The target was a bacterial phosphate ABC transporter substrate-binding protein, or possibly one domain of it. Proteins of this family capture phosphate for import into the cell.

Target sequence: MIVNKENAVTELSKREIIDLYMGRNLYFPDGKLALRLDHPPTSEEREQFYQSLVKKTVAQVNAYWAKLLFTGRATPPMLMGNSNQVLDTIRNNRNAIGYIDEADLDQSVKVVGRVD

The binder was an antibody Fv, with residues numbered sequentially along each chain rather than by an antibody convention.

Starting heavy-chain and light-chain sequences: VH: EVQLQESGPSLVKPSQTLSLTCSVTGDTNEYVSRSWIRKFPGNKLEYMGYIILRKKPKYHPSLKSRISITRDTSKNQYYLQLNSVTTEDTATYYCARWDLEYWGQGTSVTVSS VL: DIVLTQSPATLSVTPGDSVSLSCRASQSVSRFLHWYQQKSHESPRLLIKYGSTLVSGIPSRFSGSGSGTDFTLSINSVETEDFGMYFCQQGYSGLYTFGGGTKLEIK

Predicted starting complex, target first:
Amino acid sequence: MIVNKENAVTELSKREIIDLYMGRNLYFPDGKLALRLDHPPTSEEREQFYQSLVKKTVAQVNAYWAKLLFTGRATPPMLMGNSNQVLDTIRNNRNAIGYIDEADLDQSVKVVGRVD
Amino acid sequence: EVQLQESGPSLVKPSQTLSLTCSVTGDTNEYVSRSWIRKFPGNKLEYMGYIILRKKPKYHPSLKSRISITRDTSKNQYYLQLNSVTTEDTATYYCARWDLEYWGQGTSVTVSS
Amino acid sequence: DIVLTQSPATLSVTPGDSVSLSCRASQSVSRFLHWYQQKSHESPRLLIKYGSTLVSGIPSRFSGSGSGTDFTLSINSVETEDFGMYFCQQGYSGLYTFGGGTKLEIK
């Protein structure tokens, strides 16, 4: 899990990551609104992430959000096109949070947790 | 408390390999990058490169043919190798934390016959 | 490769003077511009992070401003301990770069 280097968060637990990405909490621990980033529905990154995080397939996650979308209190994470777009968005948005494969990681962003 | 300390030879002959060690105490986070920086005699700083994770180094383009940065996580040590040195590699060498808030004391290296 | 241009190269001042040091980036670095002081025989010391955030333990006479491409370090009422080299550094890209430095010296 990666955030902007200026973000005050240094570490998030797996439970905190679940609460953010499944719409149970919209805020970082310091109270700031999180801009949650996601990978394309057909990507390996998204499949691996949700399997590791909540033991769900992409189809199951899509069904989950289909039920929540009209509750008025939660929206799915914002869709990015690829890992480079995730990194770019993180660098330019203080409150953005995302995930990437370790192979794509560089020091332009801050690591705050691992989902394996 | 985070502490970094450079060690290695103070004199290296031209065409040899410069090898330096950075020993770190007080921080074992493997997701935090470690940087190598040098200061030339004319008070110019050069960011040489970094390593993040066990084997993900990145190097300054001018050095990438000669430089190697590695780590030993069990010893919490980081290593710099600079091959085929010349007198232009004479500098004070530093290791530093990812945010460059914590620096080692520096080690002076002279490349001379 | 983001180039940082510092000006002036040398500033000669009398203690008590107020000064401003400039750092200009070849492309936007957002707020990821940091300022360091280095005295002879010492390691660099972080003064200002993210353009304007004063590091804990640094005297309040130091301040920073700017974002994007143009950044300024200001020292209000220079003290004798402030003489030395000052560098800017960008942390926006995956590979950091330093400015050429400004030498602050006694007049």

The site on the target combined helical residues (D88, R91, N92, E102 and A103), strand residues (K110 and V111) and loop residues (N4 to E6, R94, L105 to S108 and R114). All structures, and all verdicts on whether an edit helped binding, were computed rather than measured. The starting design could not be placed on the target with confidence.

## Mutant 1: light-chain position 93

The light-chain edit S to F at position 93, in CDR-L3, was predicted to be a loss for binding. It exchanged a small hydroxyl side chain for a large aromatic one. Neither version had a trustworthy placement, so contacts could not explain the loss, and the starting design was retained.

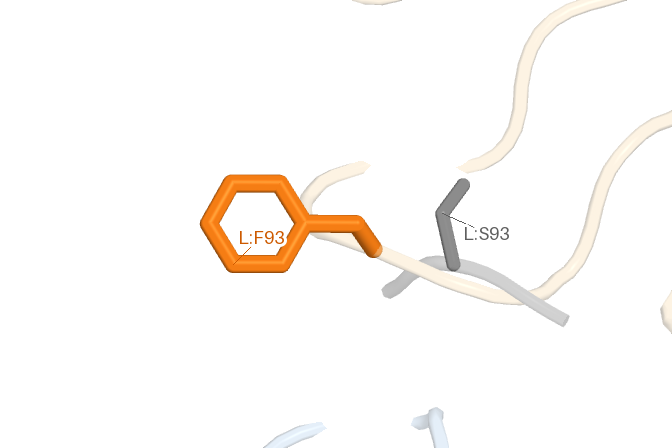
Light-chain S to F at position 93, with the old side chain gray and the new one orange; target residues, blue in these close-ups, are too distant to be drawn here. These views use one predicted model apiece and draw its polar contacts as dashes; a bond that most other predictions lack is treated as absent in the text.

## Mutant 2: light-chain position 50

With Y to W at position 50, in light-chain CDR-L2, binding was expected to be weaker than for the starting design. Tryptophan kept the aromatic character but added bulk and removed the hydroxyl. The binding mode remained uncertain, leaving the cause open.

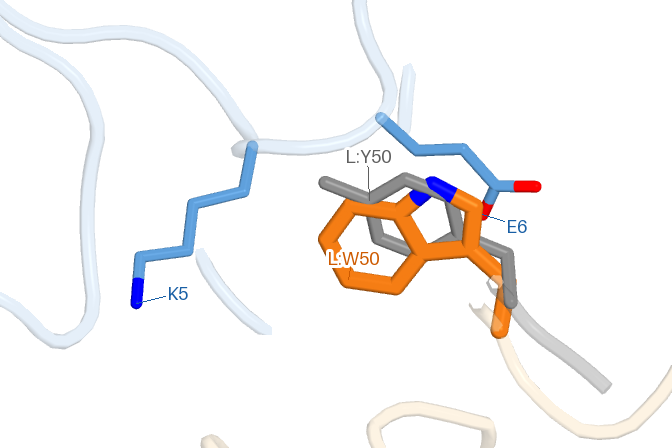
Light-chain Y to W at position 50, with target K5 and E6.

## Mutant 3: light-chain position 93

The mutant with light-chain S to V at position 93 seemed, in the model, to bind less strongly than the starting design. Again there were no reliable contacts to read. Both hydrophobic replacements had fared worse than serine, which hinted that a small polar residue suited this part of CDR-L3.

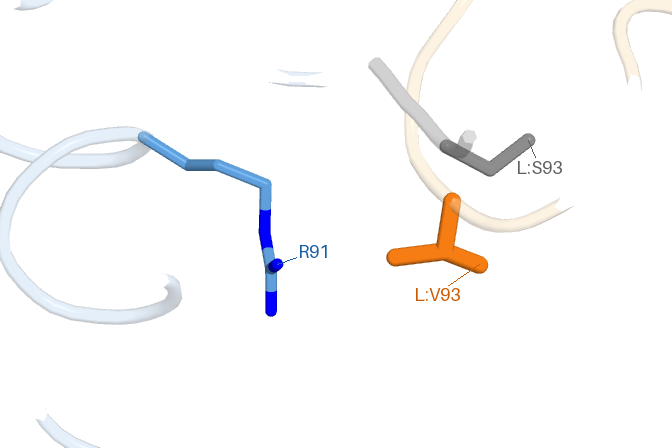
Light-chain S to V at position 93, with target R91.

## Mutant 4: heavy-chain position 31

The heavy-chain edit Y to G at position 31, in CDR-H1, was a computed loss for binding. Glycine removes the side chain and loosens the backbone, but with the complex still poorly defined, neither effect could be singled out.

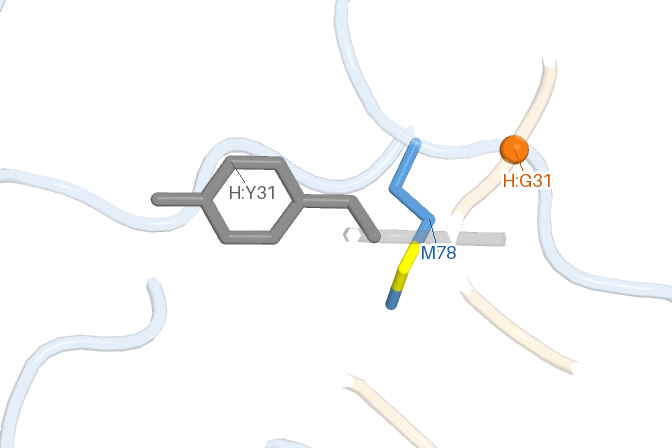
Heavy-chain Y to G at position 31, with target M78 and the old binder laid onto the new pose.

## Mutant 5: light-chain position 91

For G to K at position 91, in light-chain CDR-L3, predicted binding fell below that of the starting design. A long, charged side chain needs room that a glycine position may lack. That was only a possibility, since this mutant also had no dependable placement.

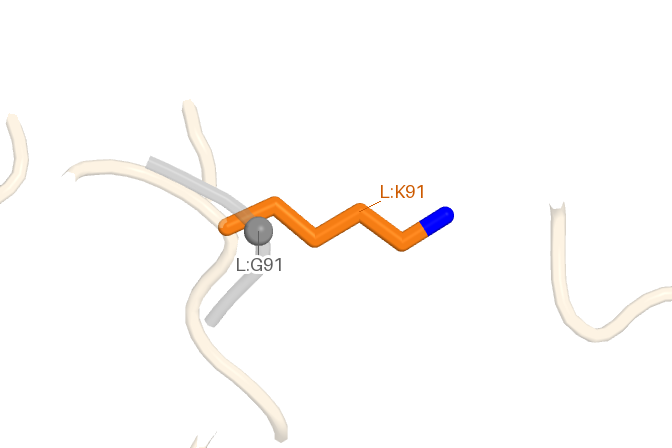
Light-chain G to K at position 91, with the old binder laid onto the new pose and no target residue near enough to draw.

## Mutant 6: heavy-chain position 50

The mutant carrying heavy-chain Y to L at position 50, in CDR-H2, appeared in the calculation to bind less strongly than the starting design. Leucine gave up both the ring and the hydroxyl, but no credible interface emerged to explain the result. The starting sequence remained the best design so far.

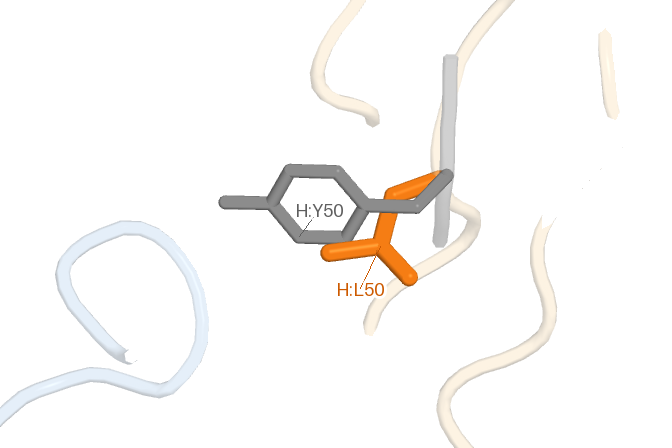
Heavy-chain Y to L at position 50, with the old binder laid onto the new pose and no target residue within drawing range.

## Mutant 7: light-chain position 32

The light-chain edit F to H at position 32, in CDR-L1, was predicted to be a large gain for binding. The antibody now settled into a well-defined position, with H32 hydrogen bonding to the backbone of target R91.

Histidine is a flat ring like phenylalanine, but it carries nitrogens that can form hydrogen bonds. Satisfying a backbone group on the target helix plausibly helped fix the antibody's orientation, although one bond need not account for the whole gain. The edit was carried forward.

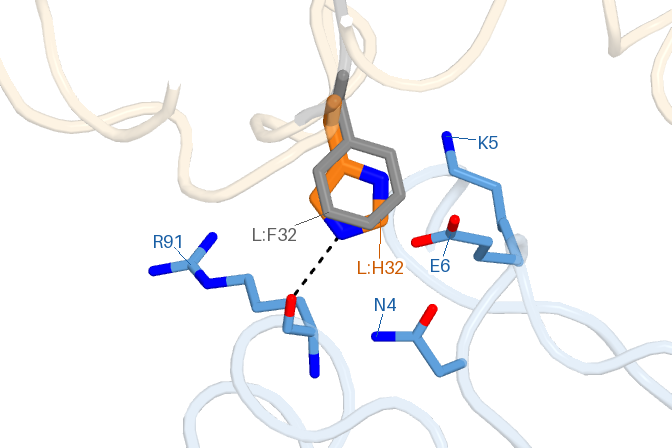
Light-chain F to H at position 32, with target N4, K5, E6 and R91.

## Mutant 8: light-chain position 92

With Y to R at position 92, in light-chain CDR-L3, binding was expected to be far weaker than for the best design so far. The tyrosine had rested against target R91 and N92 and hydrogen bonded to N92. With arginine, the model could no longer place the antibody reliably.

A likely reading was that the helix needed the broad ring and its hydroxyl. Arginine would also have brought a positive charge close to that of target R91.

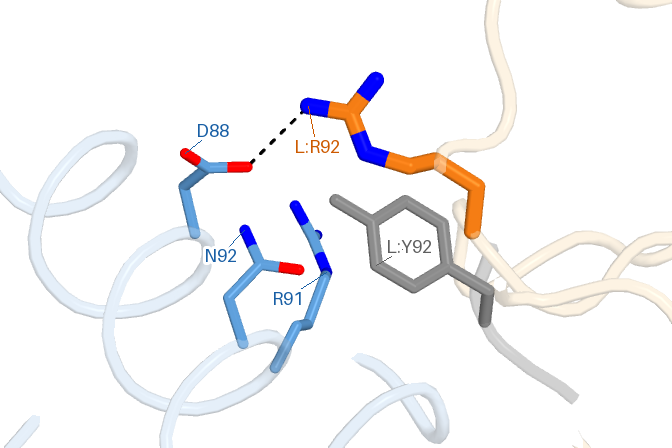
Light-chain Y to R at position 92, with target D88, R91 and N92.

## Mutant 9: heavy-chain position 52

The mutant with heavy-chain I to L at position 52, in CDR-H2, seemed in the model to bind more strongly than the best design so far. Isoleucine had lain against target L105, whereas leucine kept that contact and also reached D106.

The two side chains are isomers, but leucine branches one carbon farther from the backbone. Shape, then, probably explained the better fit to this target loop. The edit was kept alongside light-chain H32.

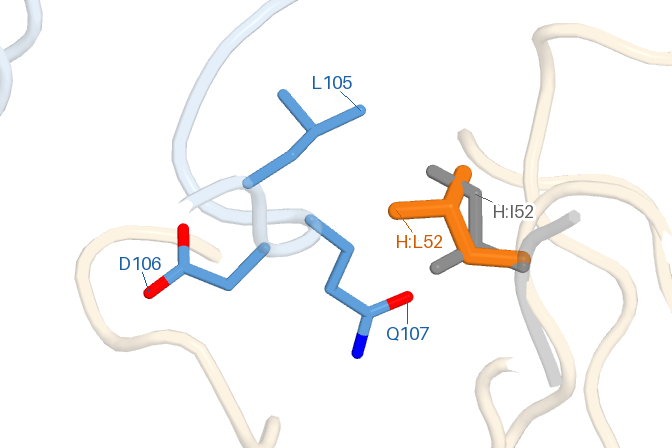
Heavy-chain I to L at position 52, with target L105, D106 and Q107.

## Mutant 10: light-chain position 96

The light-chain edit Y to N at position 96, in CDR-L3, was a large predicted loss for binding. Y96 had linked two target loops, hydrogen bonding to K5 while lying against Q107. With asparagine, the defined binding mode disappeared. Asparagine can form hydrogen bonds, but it probably lacked the reach and surface to serve both partners.

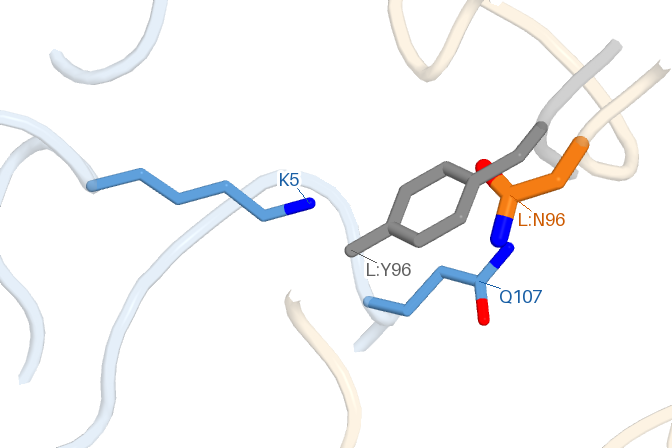
Light-chain Y to N at position 96, with target K5 and Q107.

## Mutant 11: heavy-chain position 31

For Y to L at position 31, in heavy-chain CDR-H1, expected binding was on par with that of the best design so far. Leucine met target V111 and R114 just as tyrosine had, and elsewhere heavy-chain Y50 gained a hydrogen bond to the backbone of target Q107.

This patch apparently accepted a bulky nonpolar surface whether or not it was aromatic, consistent with glycine's earlier poor showing. The extra hydrogen bond brought no net advantage, and tyrosine stayed.

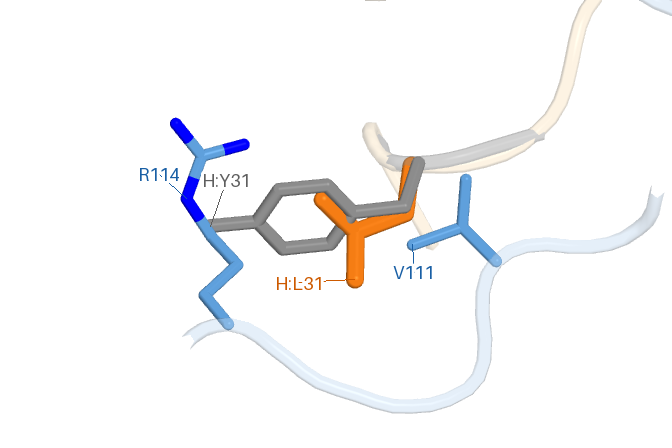
Heavy-chain Y to L at position 31, with target V111 and R114.

## Mutant 12: heavy-chain position 56

The mutant carrying heavy-chain K to M at position 56, in CDR-H2, appeared in the calculation to bind less strongly than the best design so far. Lysine had hydrogen bonded to the backbone of target A103 and leaned on L105. Methionine only grazed E102 and L105.

Methionine has a similar length but no amino group to offer a backbone carbonyl, which probably explained the loss. A new hydrogen bond between light-chain Y92 and target D88 did not compensate, and lysine was retained.

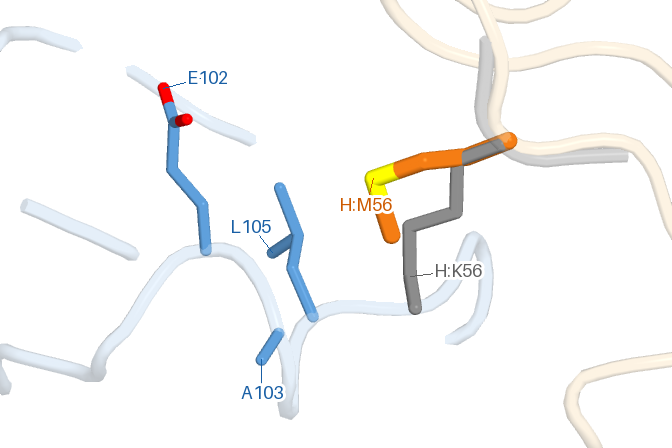
Heavy-chain K to M at position 56, with target E102, A103 and L105.

## Mutant 13: light-chain position 96

The light-chain edit Y to S at position 96 was computed to be a large loss for binding. In place of tyrosine's contacts with target K5 and Q107, there was no reliable complex at all. Serine kept a hydroxyl but held it close to the backbone. Together with the asparagine result, this suggested that polarity alone was insufficient without the ring's length and bulk.

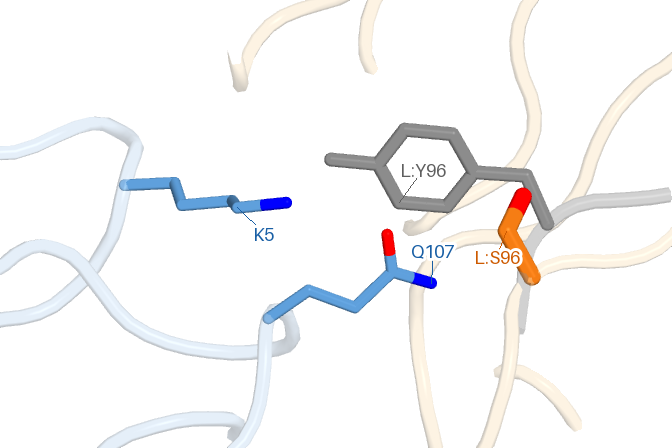
Light-chain Y to S at position 96, with target K5 and Q107.

## Mutant 14: light-chain position 30

With S to R at position 30, in light-chain CDR-L1, binding was expected to be far weaker than for the best design so far. Serine had only brushed target R91 and N92. Arginine pressed against N92, and heavy-chain Y31 picked up contacts with target E11, V112 and G113.

However, heavy-chain K56 lost its hydrogen bond to the backbone of target A103, and light-chain Y50 lost both its packing and its backbone hydrogen bond with target K5. The larger side chain seemed to have shifted the whole antibody, trading useful interactions for less valuable ones. Serine stayed.

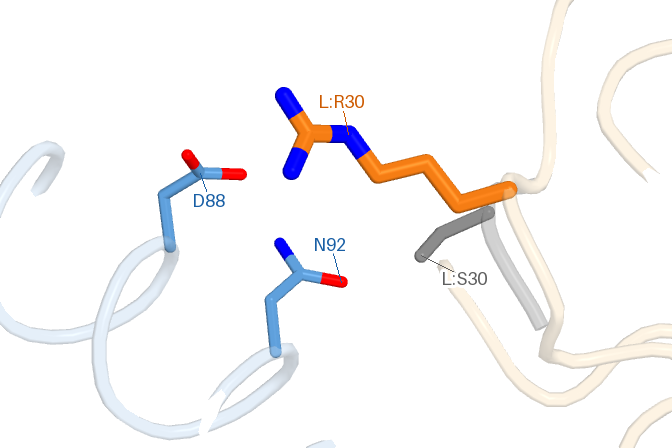
Light-chain S to R at position 30, with target D88 and N92 and the old binder laid onto the new pose.

## Mutant 15: light-chain position 94

The mutant with light-chain G to S at position 94, in CDR-L3, seemed in the model to bind more strongly than the best design so far. Glycine had used its backbone to hydrogen bond to target Q107. Serine preserved that bond and added contact with D106. A small side chain probably filled spare room without disturbing the loop, and it may also have reduced flexibility. The edit was kept.

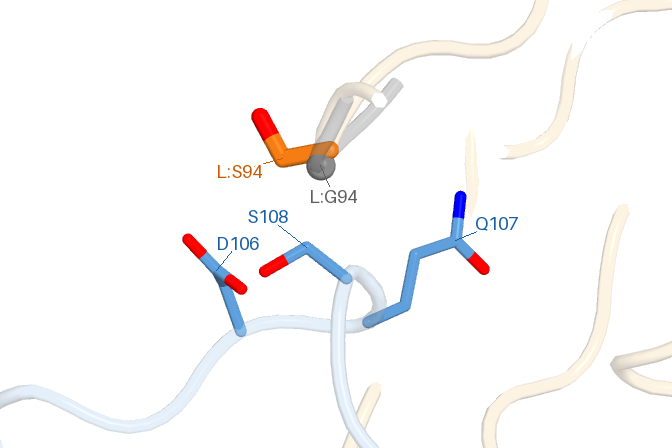
Light-chain G to S at position 94, with target D106, Q107 and S108.

## The design and its target

The best design overall combined light-chain F to H at position 32, heavy-chain I to L at position 52 and light-chain G to S at position 94. It had a confidently modelled interface and far better predicted binding than the start.

Final sequences: VH: EVQLQESGPSLVKPSQTLSLTCSVTGDTNEYVSRSWIRKFPGNKLEYMGYILLRKKPKYHPSLKSRISITRDTSKNQYYLQLNSVTTEDTATYYCARWDLEYWGQGTSVTVSS VL: DIVLTQSPATLSVTPGDSVSLSCRASQSVSRHLHWYQQKSHESPRLLIKYGSTLVSGIPSRFSGSGSGTDFTLSINSVETEDFGMYFCQQGYSSLYTFGGGTKLEIK

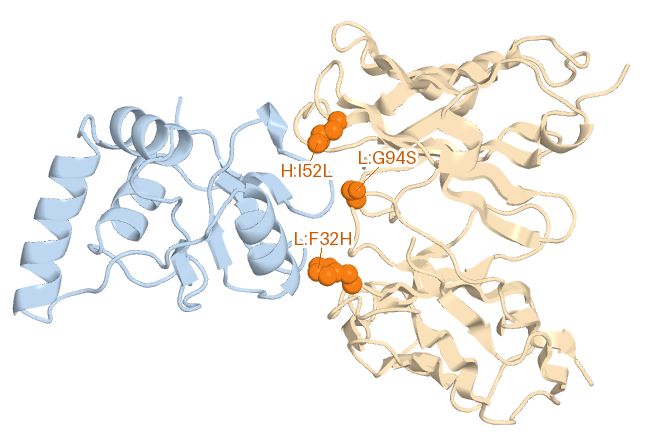
The whole final complex, with the target pale blue, the binder pale orange and the side chains that differ from the start as orange spheres.

At the target's R91 and N92 helix, the predictions favored rings that could hydrogen bond: light-chain H32 and Y92. Target K5 was held by light-chain Y50, Y96 and the G91 backbone, together with heavy-chain W98. Nearby, light-chain R31 formed a salt bridge with target E6, though it also sat near the like-charged R94 and was never varied.

Along target A103 to Q107, the predictions favored a hydrogen-bond donor at heavy-chain 56, leucine at heavy-chain 52 and serine at light-chain 94. Target Q107 was a hub, contacted by heavy-chain S33, Y47 and Y50 and by light-chain S94 and Y96. Heavy-chain 31, facing target V111 and R114, accepted either tyrosine or leucine.

The predictions argued most strongly against short polar side chains at light-chain 96 and arginine at light-chain 30 or 92, and also against methionine at heavy-chain 56. Overall, they favored modest adjustments of shape and polarity that preserved the aromatic contacts and the hydrogen bonds to the target's backbone.